The binder covers a mostly helical patch on a methylated-DNA-protein-cysteine methyltransferase-like protein from Gammaproteobacteria. One helix, mixing charged and hydrophobic side chains, supplies most of this surface, with loops on either side. All structures and outcomes here come from a structural model, so they are plausible predictions that no experiment has checked.

Target sequence: MDGGGARTPVTAKKFTDAARRREMLYAALAQVPAGKVVTYGQLAELAGLGRAARWVGTQLSNLPDDSRLPWHRVINQAGRLSVPEGSESWLEQCQRLRCEGVQVSNGRVSLPRYRWQP

Starting nanobody: QVQLVESGGGLVQAGGSLRLSCAASGFTSKNVILHWYRQAPGKEREWVAAILLDDGLAHYADSVKGRFTISRDNAKNTVYLQMNSLKPEDTAVYYCNVKEYLSGTEFYEYWGQGTQVTVSS

This is the structural model for those sequences.
């Protein structure tokens, strides 16, 4: 048991670790250039978070509506937008990508063509 | 300059129909989404439908699917929201909203003044 697991210090460390992980994620996301995409797993690795694709997806889904982070540049491993098709978020993601010169067809983006390879 | 003018609201009995219009002009970009939102008294504004102005594809919230249809008349620069099978729960101020995207992270947002729709039981 990490010392003080039933005590305040361990709880505070867990909140701090989660906040630090979000900061690492956001910093990595901010680096993805216009006209490129990354997968959730790739973003997790770029952020130094290891294999954390699902956690990344959860954090991005919780972004505020007015966020300026380029969440639209993140897609799944199959090359598809993960937000529900036809939803407000799906439309927004499609248009933001198209505005950056990324071809989006039926919610699909060519990873060979558009995946960012830093 | 972008201009948005809504019309077509009114009072209608449940089961009836109304057609809302949004005359929308002045865009310099092809990356434009026109939305309809609605806000009932004491509730948060809710998304209703949208149409992409470049390809005309339409999308709907689950609460209105099958009853509402969004369409565009390119010759008139007007987007319509045809509302059929209206329910008292559809009573709200309906807002036309446009997002004109400059980049993937920058857009101009424009709101109409709103038009009241009242559905009596």
């Amino acid at each position: 048991m990490d010392g003080g697991g039933a005590r305040t210090p361990v709880t505070a460390k867990k909140f701090t670790d989660a906040a630090r992980r979000r900061e690492m994620l956001y910093a990595a996301l901010a680096q993805v250039p216009a006209g490129k995409v990354v997968t959730y797993g790739q973003l997790a690795e770029l952020a130094g978070l290891g294999r954390a694709a699902r956690w990344v997806g959860t954090q991005l889904s919780n972004l505020p509506d007015d966020s300026r982070l380029p969440w639209h540049r993140v897609i799944n491993q199959a090359g598809r937008l993960s937000v529900p098709e036809g939803s407000e978020s799906w439309l927004e993601q499609c248009q933001r990508l198209r505005c950056e010169g990324v071809q989006v067809s039926n919610g699909r983006v060519s990873l060979p063509r558009y995946r960012w390879q830093p | 300059q972008v201009q948005l003018v809504e019309s077509g609201g009114g009072l209608v009995q449940a089961g009836g129909s109304l057609r809302l219009s949004c005359a929308a002009s002045g865009f310099t970009s092809k990356n434009v989404i026109l939305h309809w939102y609605r806000q009932a008294p004491g509730k948060e504004r809710e998304w209703v439908a949208a149409i992409l102005l470049d390809d005309g594809l339409a999308h709907y919230a689950d609460s209105v699917k099958g009853r509402f249809t969004i369409s565009r008349d390119n010759a008139k620069n007007t987007v319509y929201l045809q509302m059929n099978s209206l329910k008292p729960e559809d009573t709200a101020v309906y807002y036309c909203n446009v997002k004109e995207y400059l980049s993937g992270t920058e857009f101009y947002e424009y709101w109409g003044q709103g038009t009241q729709v009242t559905v009596s039981s």

Numbering is sequential along each chain, without any antibody scheme. At the start, the nanobody's framework residues Y37 and W47 met target E88, while its I33 and H59 lay against target L91. In CDR2, L52 touched target Q95 and D55 formed a salt bridge with target R98. In CDR3, Y101 hydrogen-bonded to target E92. This design was the first lead, and each round was built on and compared with the current lead.

Round 1 tried G104N in CDR3, and the result was a large predicted loss. The glycine's backbone had hydrogen-bonded to target R96, whereas the asparagine variant could not be placed reliably. Glycine needs little room and allows unusual backbone angles, and either property may matter this close to the helix.

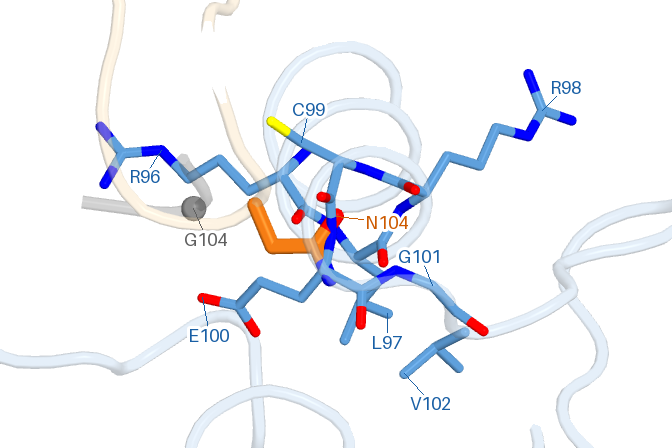
G104N laid onto the earlier design's pose near target R96, C99 and E100, with the old side chain gray, the new one orange and target residues blue. Each close-up shows one of several predicted models, with close polar atoms joined by dashes; the description keeps to bonds found in a majority of the models.

In round 2, K99S in CDR3 gave a predicted loss. The lysine had only grazed target E88 and E92, yet with serine the model found no convincing arrangement. A long, positive side chain probably suits this acidic spot even without close contact.

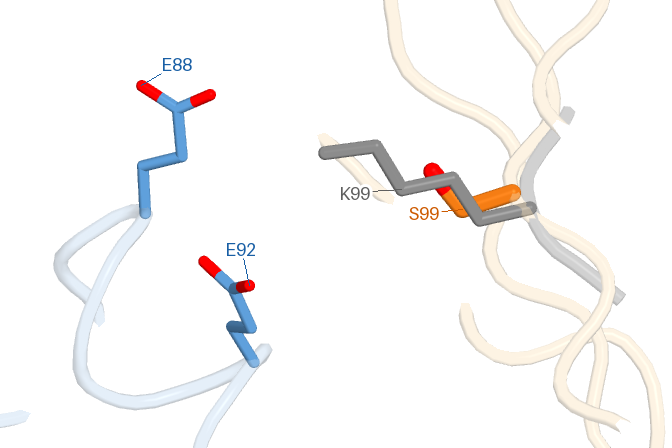
K99S beside target E88 and E92.

Round 3 combined L102I/E109R in CDR3, for a large predicted gain. Binder L102 had brushed target C99, but neither new residue made a lasting contact. Elsewhere, the binder lost the G104 bond to target R96 and the H59 contact with target G86, and its K99 came near the like-charged R96. These contacts do not explain the gain, and neither mutation can be credited alone. Both were carried into the new lead.

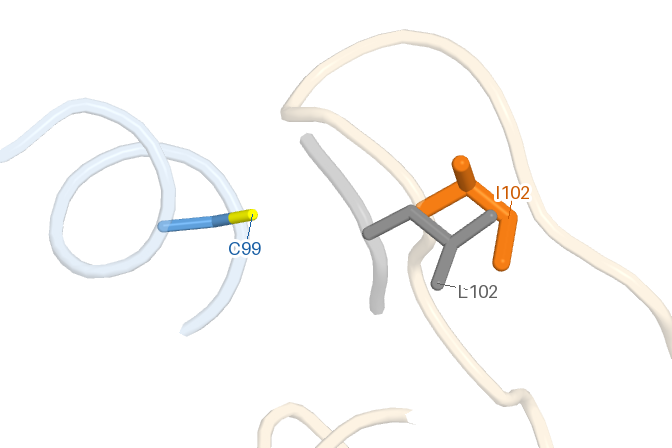
L102I near target C99.

A predicted loss followed I102L/G104A in round 4. Binder position 102 stayed clear of the target with either residue. Alanine turned the glycine's glancing contacts into closer ones with target H72, R96 and E100, including a backbone hydrogen bond to R96. However, binder H35 came away from target E92, and binder T105 from target P70. Even a methyl group may shift this loop, although the reversion at 102 could also be responsible.

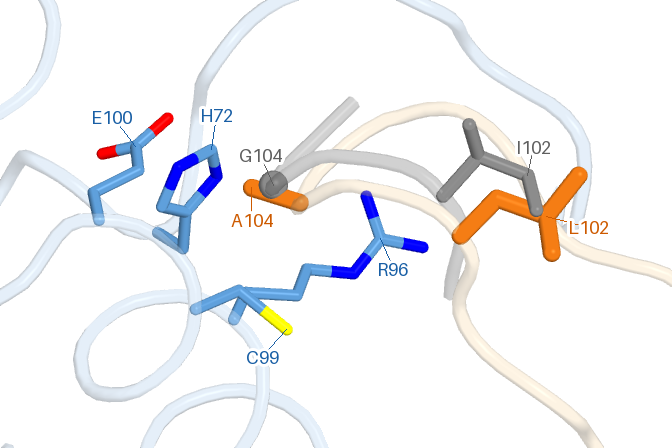
I102L/G104A with target H72, R96, C99 and E100.

Round 5 paired A58T in CDR2 with R109E and produced a large predicted loss. Binder A58 had sat at the edge of target L91, R109 had no persistent partner, and the variant had no dependable placement. Glutamate might be repelled by target D66 nearby, but the bulkier threonine is also a possible cause.

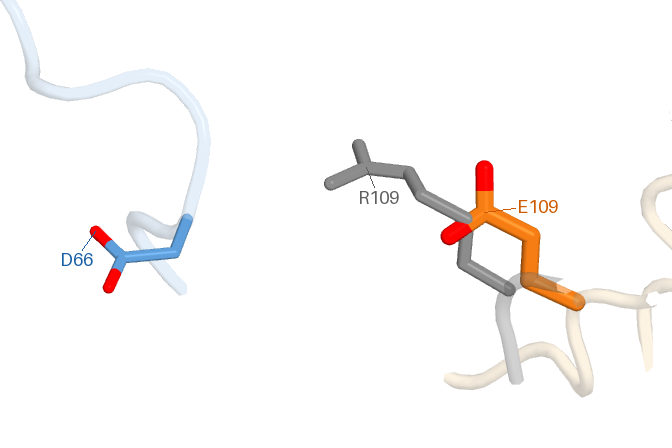
R109E near target D66.

N31G/S103R, spanning CDR1 and CDR3, brought a large predicted loss in round 6. Binder N31 had hydrogen-bonded to target Q95 and rested against target C99, which binder S103 also skimmed. The complex became too uncertain to read new contacts. Removing the amide or crowding in an arginine could each account for that.

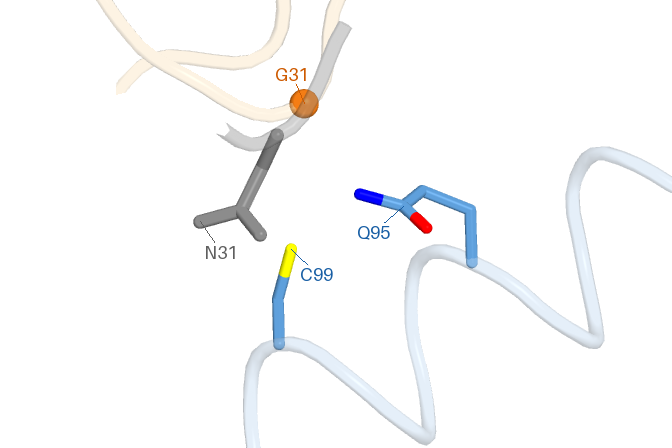
N31G beside target Q95 and C99.

Round 7 introduced G104P/T105D, and the predicted loss was large. Binder G104 had lain loosely along the helix and T105 against target P70, but the variant settled into no credible position. Proline restricts the backbone, and aspartate brings negative charge toward target E100, so either could have disturbed the loop.

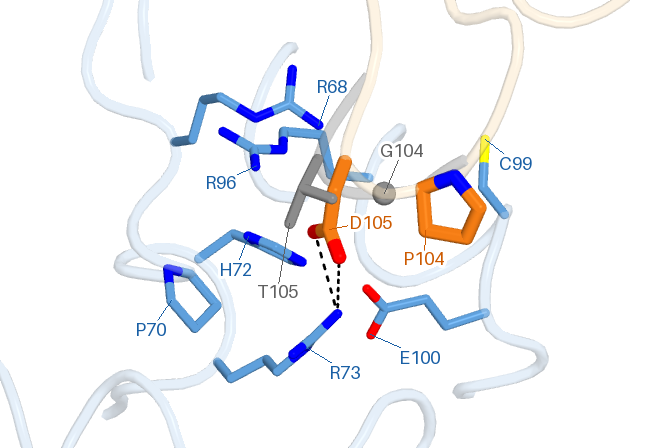
G104P/T105D among target P70, H72, R96 and E100.

Round 8 made the CDR2 mutation L52M, which yielded a predicted gain. Leucine had touched target L91 and Q95, while methionine kept only L91. Binder Y101 now leaned on target E92, which binder I33 and H35 had left, and binder F107 gained contact and a backbone hydrogen bond with target R68. The flexible, unbranched methionine may have let the nanobody settle differently while still covering the leucine. L52M joined the current lead.

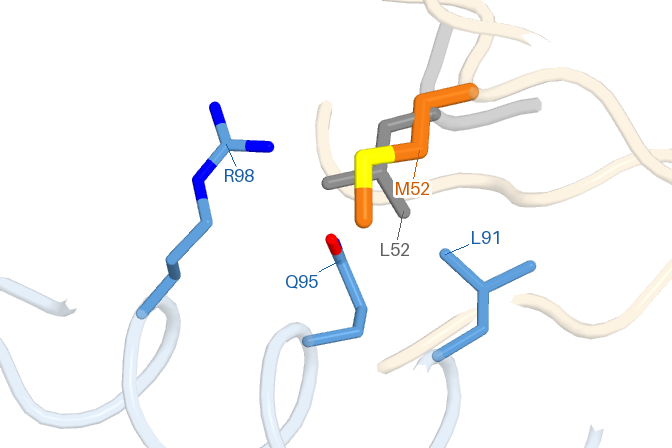
L52M with target L91, Q95 and R98.

With E106D in round 9, the prediction was essentially unchanged. The binder's glutamate had only just reached target R68, and the shorter aspartate formed a salt bridge with it, while binder F107 stopped resting against that arginine. One interaction may simply have replaced another. The current lead kept E106.

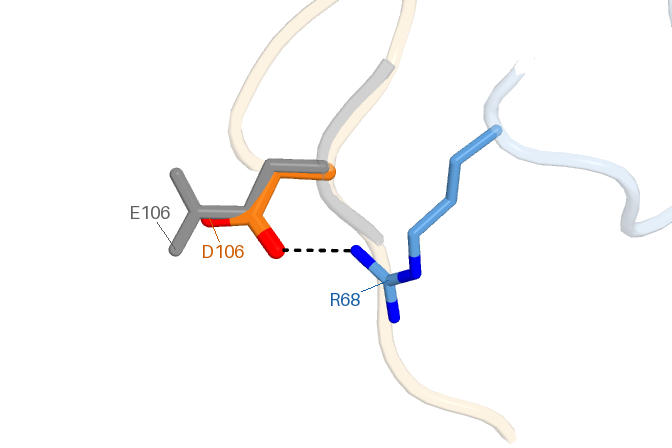
E106D next to target R68.

Round 10 tested A50Y in CDR2 and returned a large predicted loss. Alanine had made faint contact with target L91, and with tyrosine no trustworthy complex emerged. The ring probably did not fit in a space already bordered by the binder's W47 and H59.

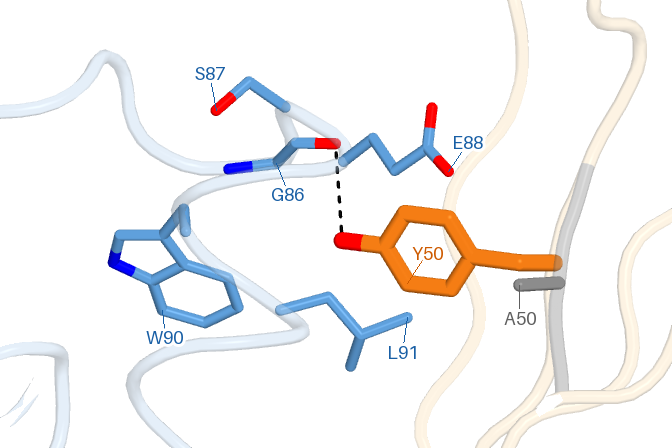
A50Y facing target E88, W90 and L91.

For H59Y/E106L in round 11, the outcome was a predicted loss. Tyrosine kept the histidine's contacts with target W90 and L91 but dropped G86. Leucine, like glutamate, only skirted target R68, and binder F107 lost its hold on target D66 and R68. Removing an acid beside an arginine is a plausible cost, but it cannot be separated from the effect of the larger ring.

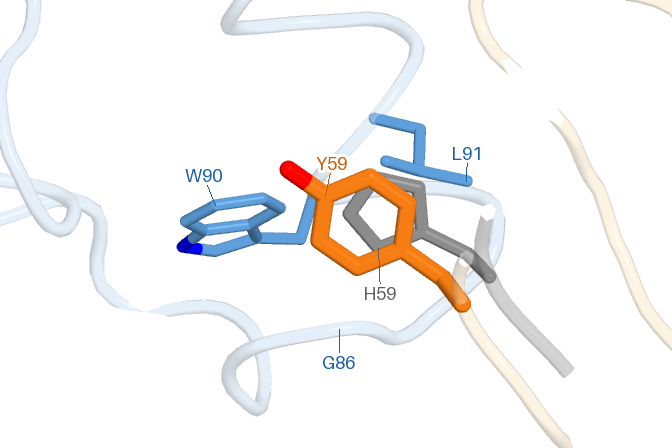
H59Y with target G86, W90 and L91.

F107S, in round 12, came out about level with the current lead. The phenylalanine had lain against target D66, R68 and R96, with a backbone bond to R68, and serine kept none of this. Meanwhile, binder N31 gained a hydrogen bond to target Q95, and binder M52 moved against that same residue. These may have compensated, which suggests that the ring was dispensable. The current lead retained F107.

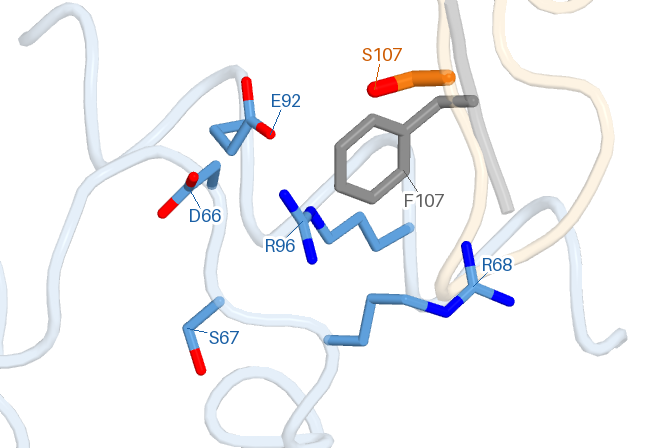
F107S near target D66, R68 and R96.

Round 13 changed CDR1 with T28I, at a predicted loss. Neither threonine nor isoleucine had a sustained contact with the target, though binder M52 slipped off target L91. Any effect was presumably indirect, perhaps through the shape of CDR1, and the contacts do not show how it arose.

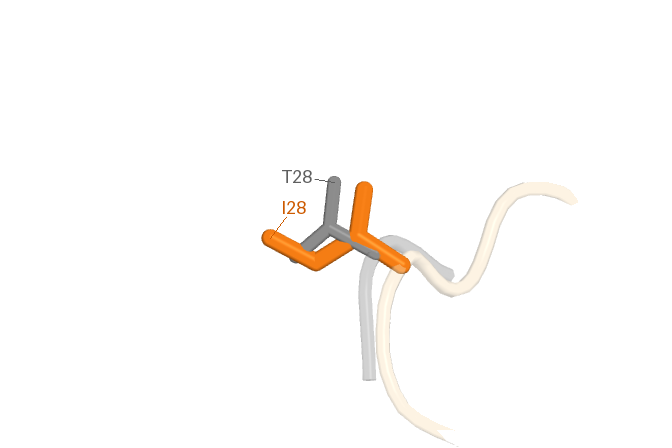
T28I, with no target residue close enough to be drawn.

In round 14, G104D/T105D led to a large predicted loss. Binder G104 had again been bonded through its backbone to target R96, and T105 had lightly touched target R68, P70, H72, R73 and E100. The variant's position was unresolved. Despite the nearby arginines, two acids did not suit this spot, possibly because of target E100 or because position 104 needs glycine's small size and freedom.

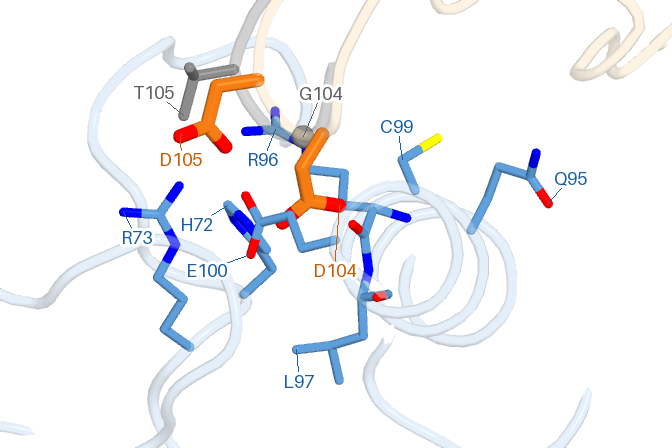
G104D/T105D laid onto the earlier design's pose near target H72, R73, R96 and E100.

Round 15 tried F107L, and a predicted loss resulted. Leucine gave up the ring's contacts with target D66 and R68 and only brushed target E92 and R96. Binder K99 switched its salt bridge from target E92 to E88, binder M52 left target L91, and binder R109 approached the like-charged target R96. Binder N31 did gain a bond to target Q95. Since serine had been tolerated here, this rearrangement is a likelier cause than the missing ring.

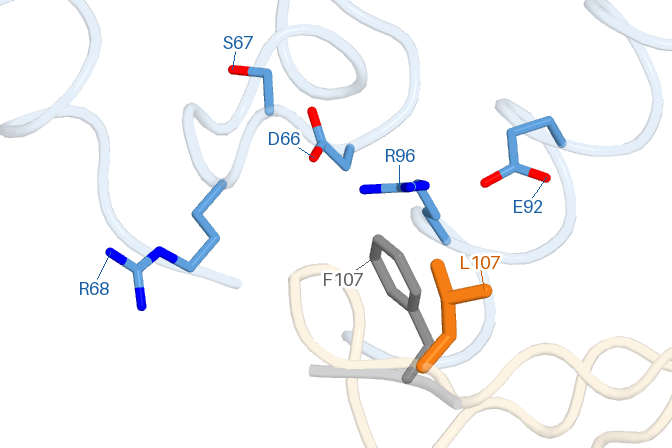
F107L with target D66, R68, E92 and R96.

Round 16 combined V32T in CDR1 with D54G in CDR2, giving a predicted gain. Threonine, like valine, made only marginal contact with target Q95. Glycine gave up the aspartate's salt bridge to target R98, while binder M52 regained target Q95. With binder D55 available to pair with R98, a second acid may have been unnecessary, and glycine may have relaxed the turn. Neither mutation was tested alone, and both were kept.

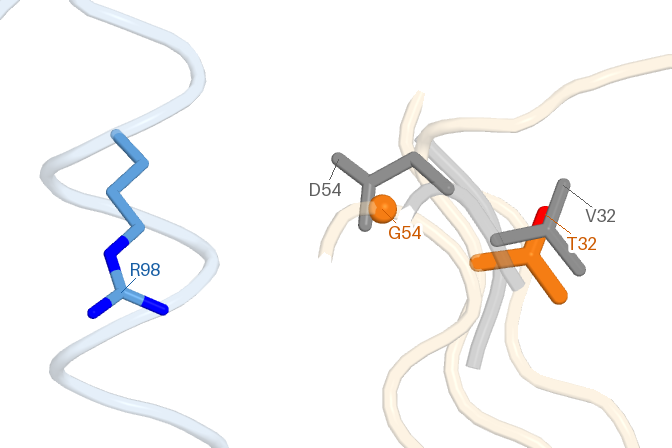
V32T/D54G near target R98.

The best design overall carried V32T/L52M/D54G/L102I/E109R. It showed a large predicted gain over the start, and its interface was modelled with confidence.

Final nanobody: QVQLVESGGGLVQAGGSLRLSCAASGFTSKNTILHWYRQAPGKEREWVAAIMLGDGLAHYADSVKGRFTISRDNAKNTVYLQMNSLKPEDTAVYYCNVKEYISGTEFYRYWGQGTQVTVSS

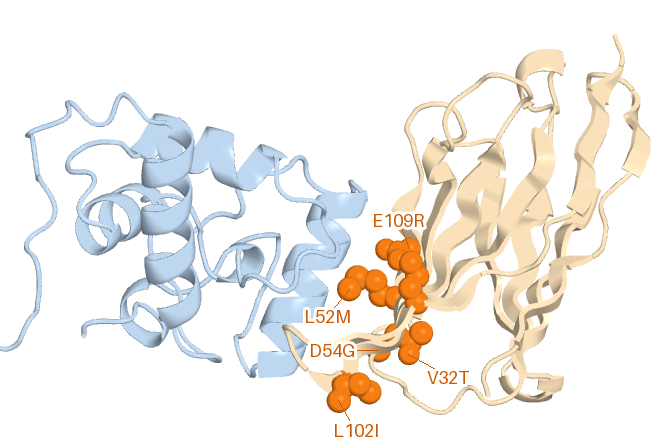
The whole final complex, with the target pale blue, the binder pale orange and the side chains that differ from the start as orange spheres.

Taken together, the predictions favor a binder that covers target L91 and pairs with the charges around it. In the final model, binder I33, W47, M52 and H59 surrounded that leucine, with flexible methionine preferred to leucine at 52. Binder Y37 and Y101 offered hydrogen-bonding aromatics to target E88 and E92, and binder N31 rested against target C99. One acid, binder D55, served target R98. On the positive side, binder K99 bridged to target D66 and E92, and binder R109 also reached D66, although its contribution was never isolated.

The predictions also favor keeping glycine at binder 104, with its backbone bond to target R96, since every variant that replaced it lost ground. Binder T105 and F107 held target R68 through their backbones, and position 107 accepted serine but fared worse with leucine. The changes to avoid are a bulky ring at binder 50, a short neutral residue at 99, isoleucine at 28 and, on the evidence of paired mutations only, aspartate at 105. An added salt bridge did not by itself improve a prediction, so each mutation is best judged by how the whole interface responds.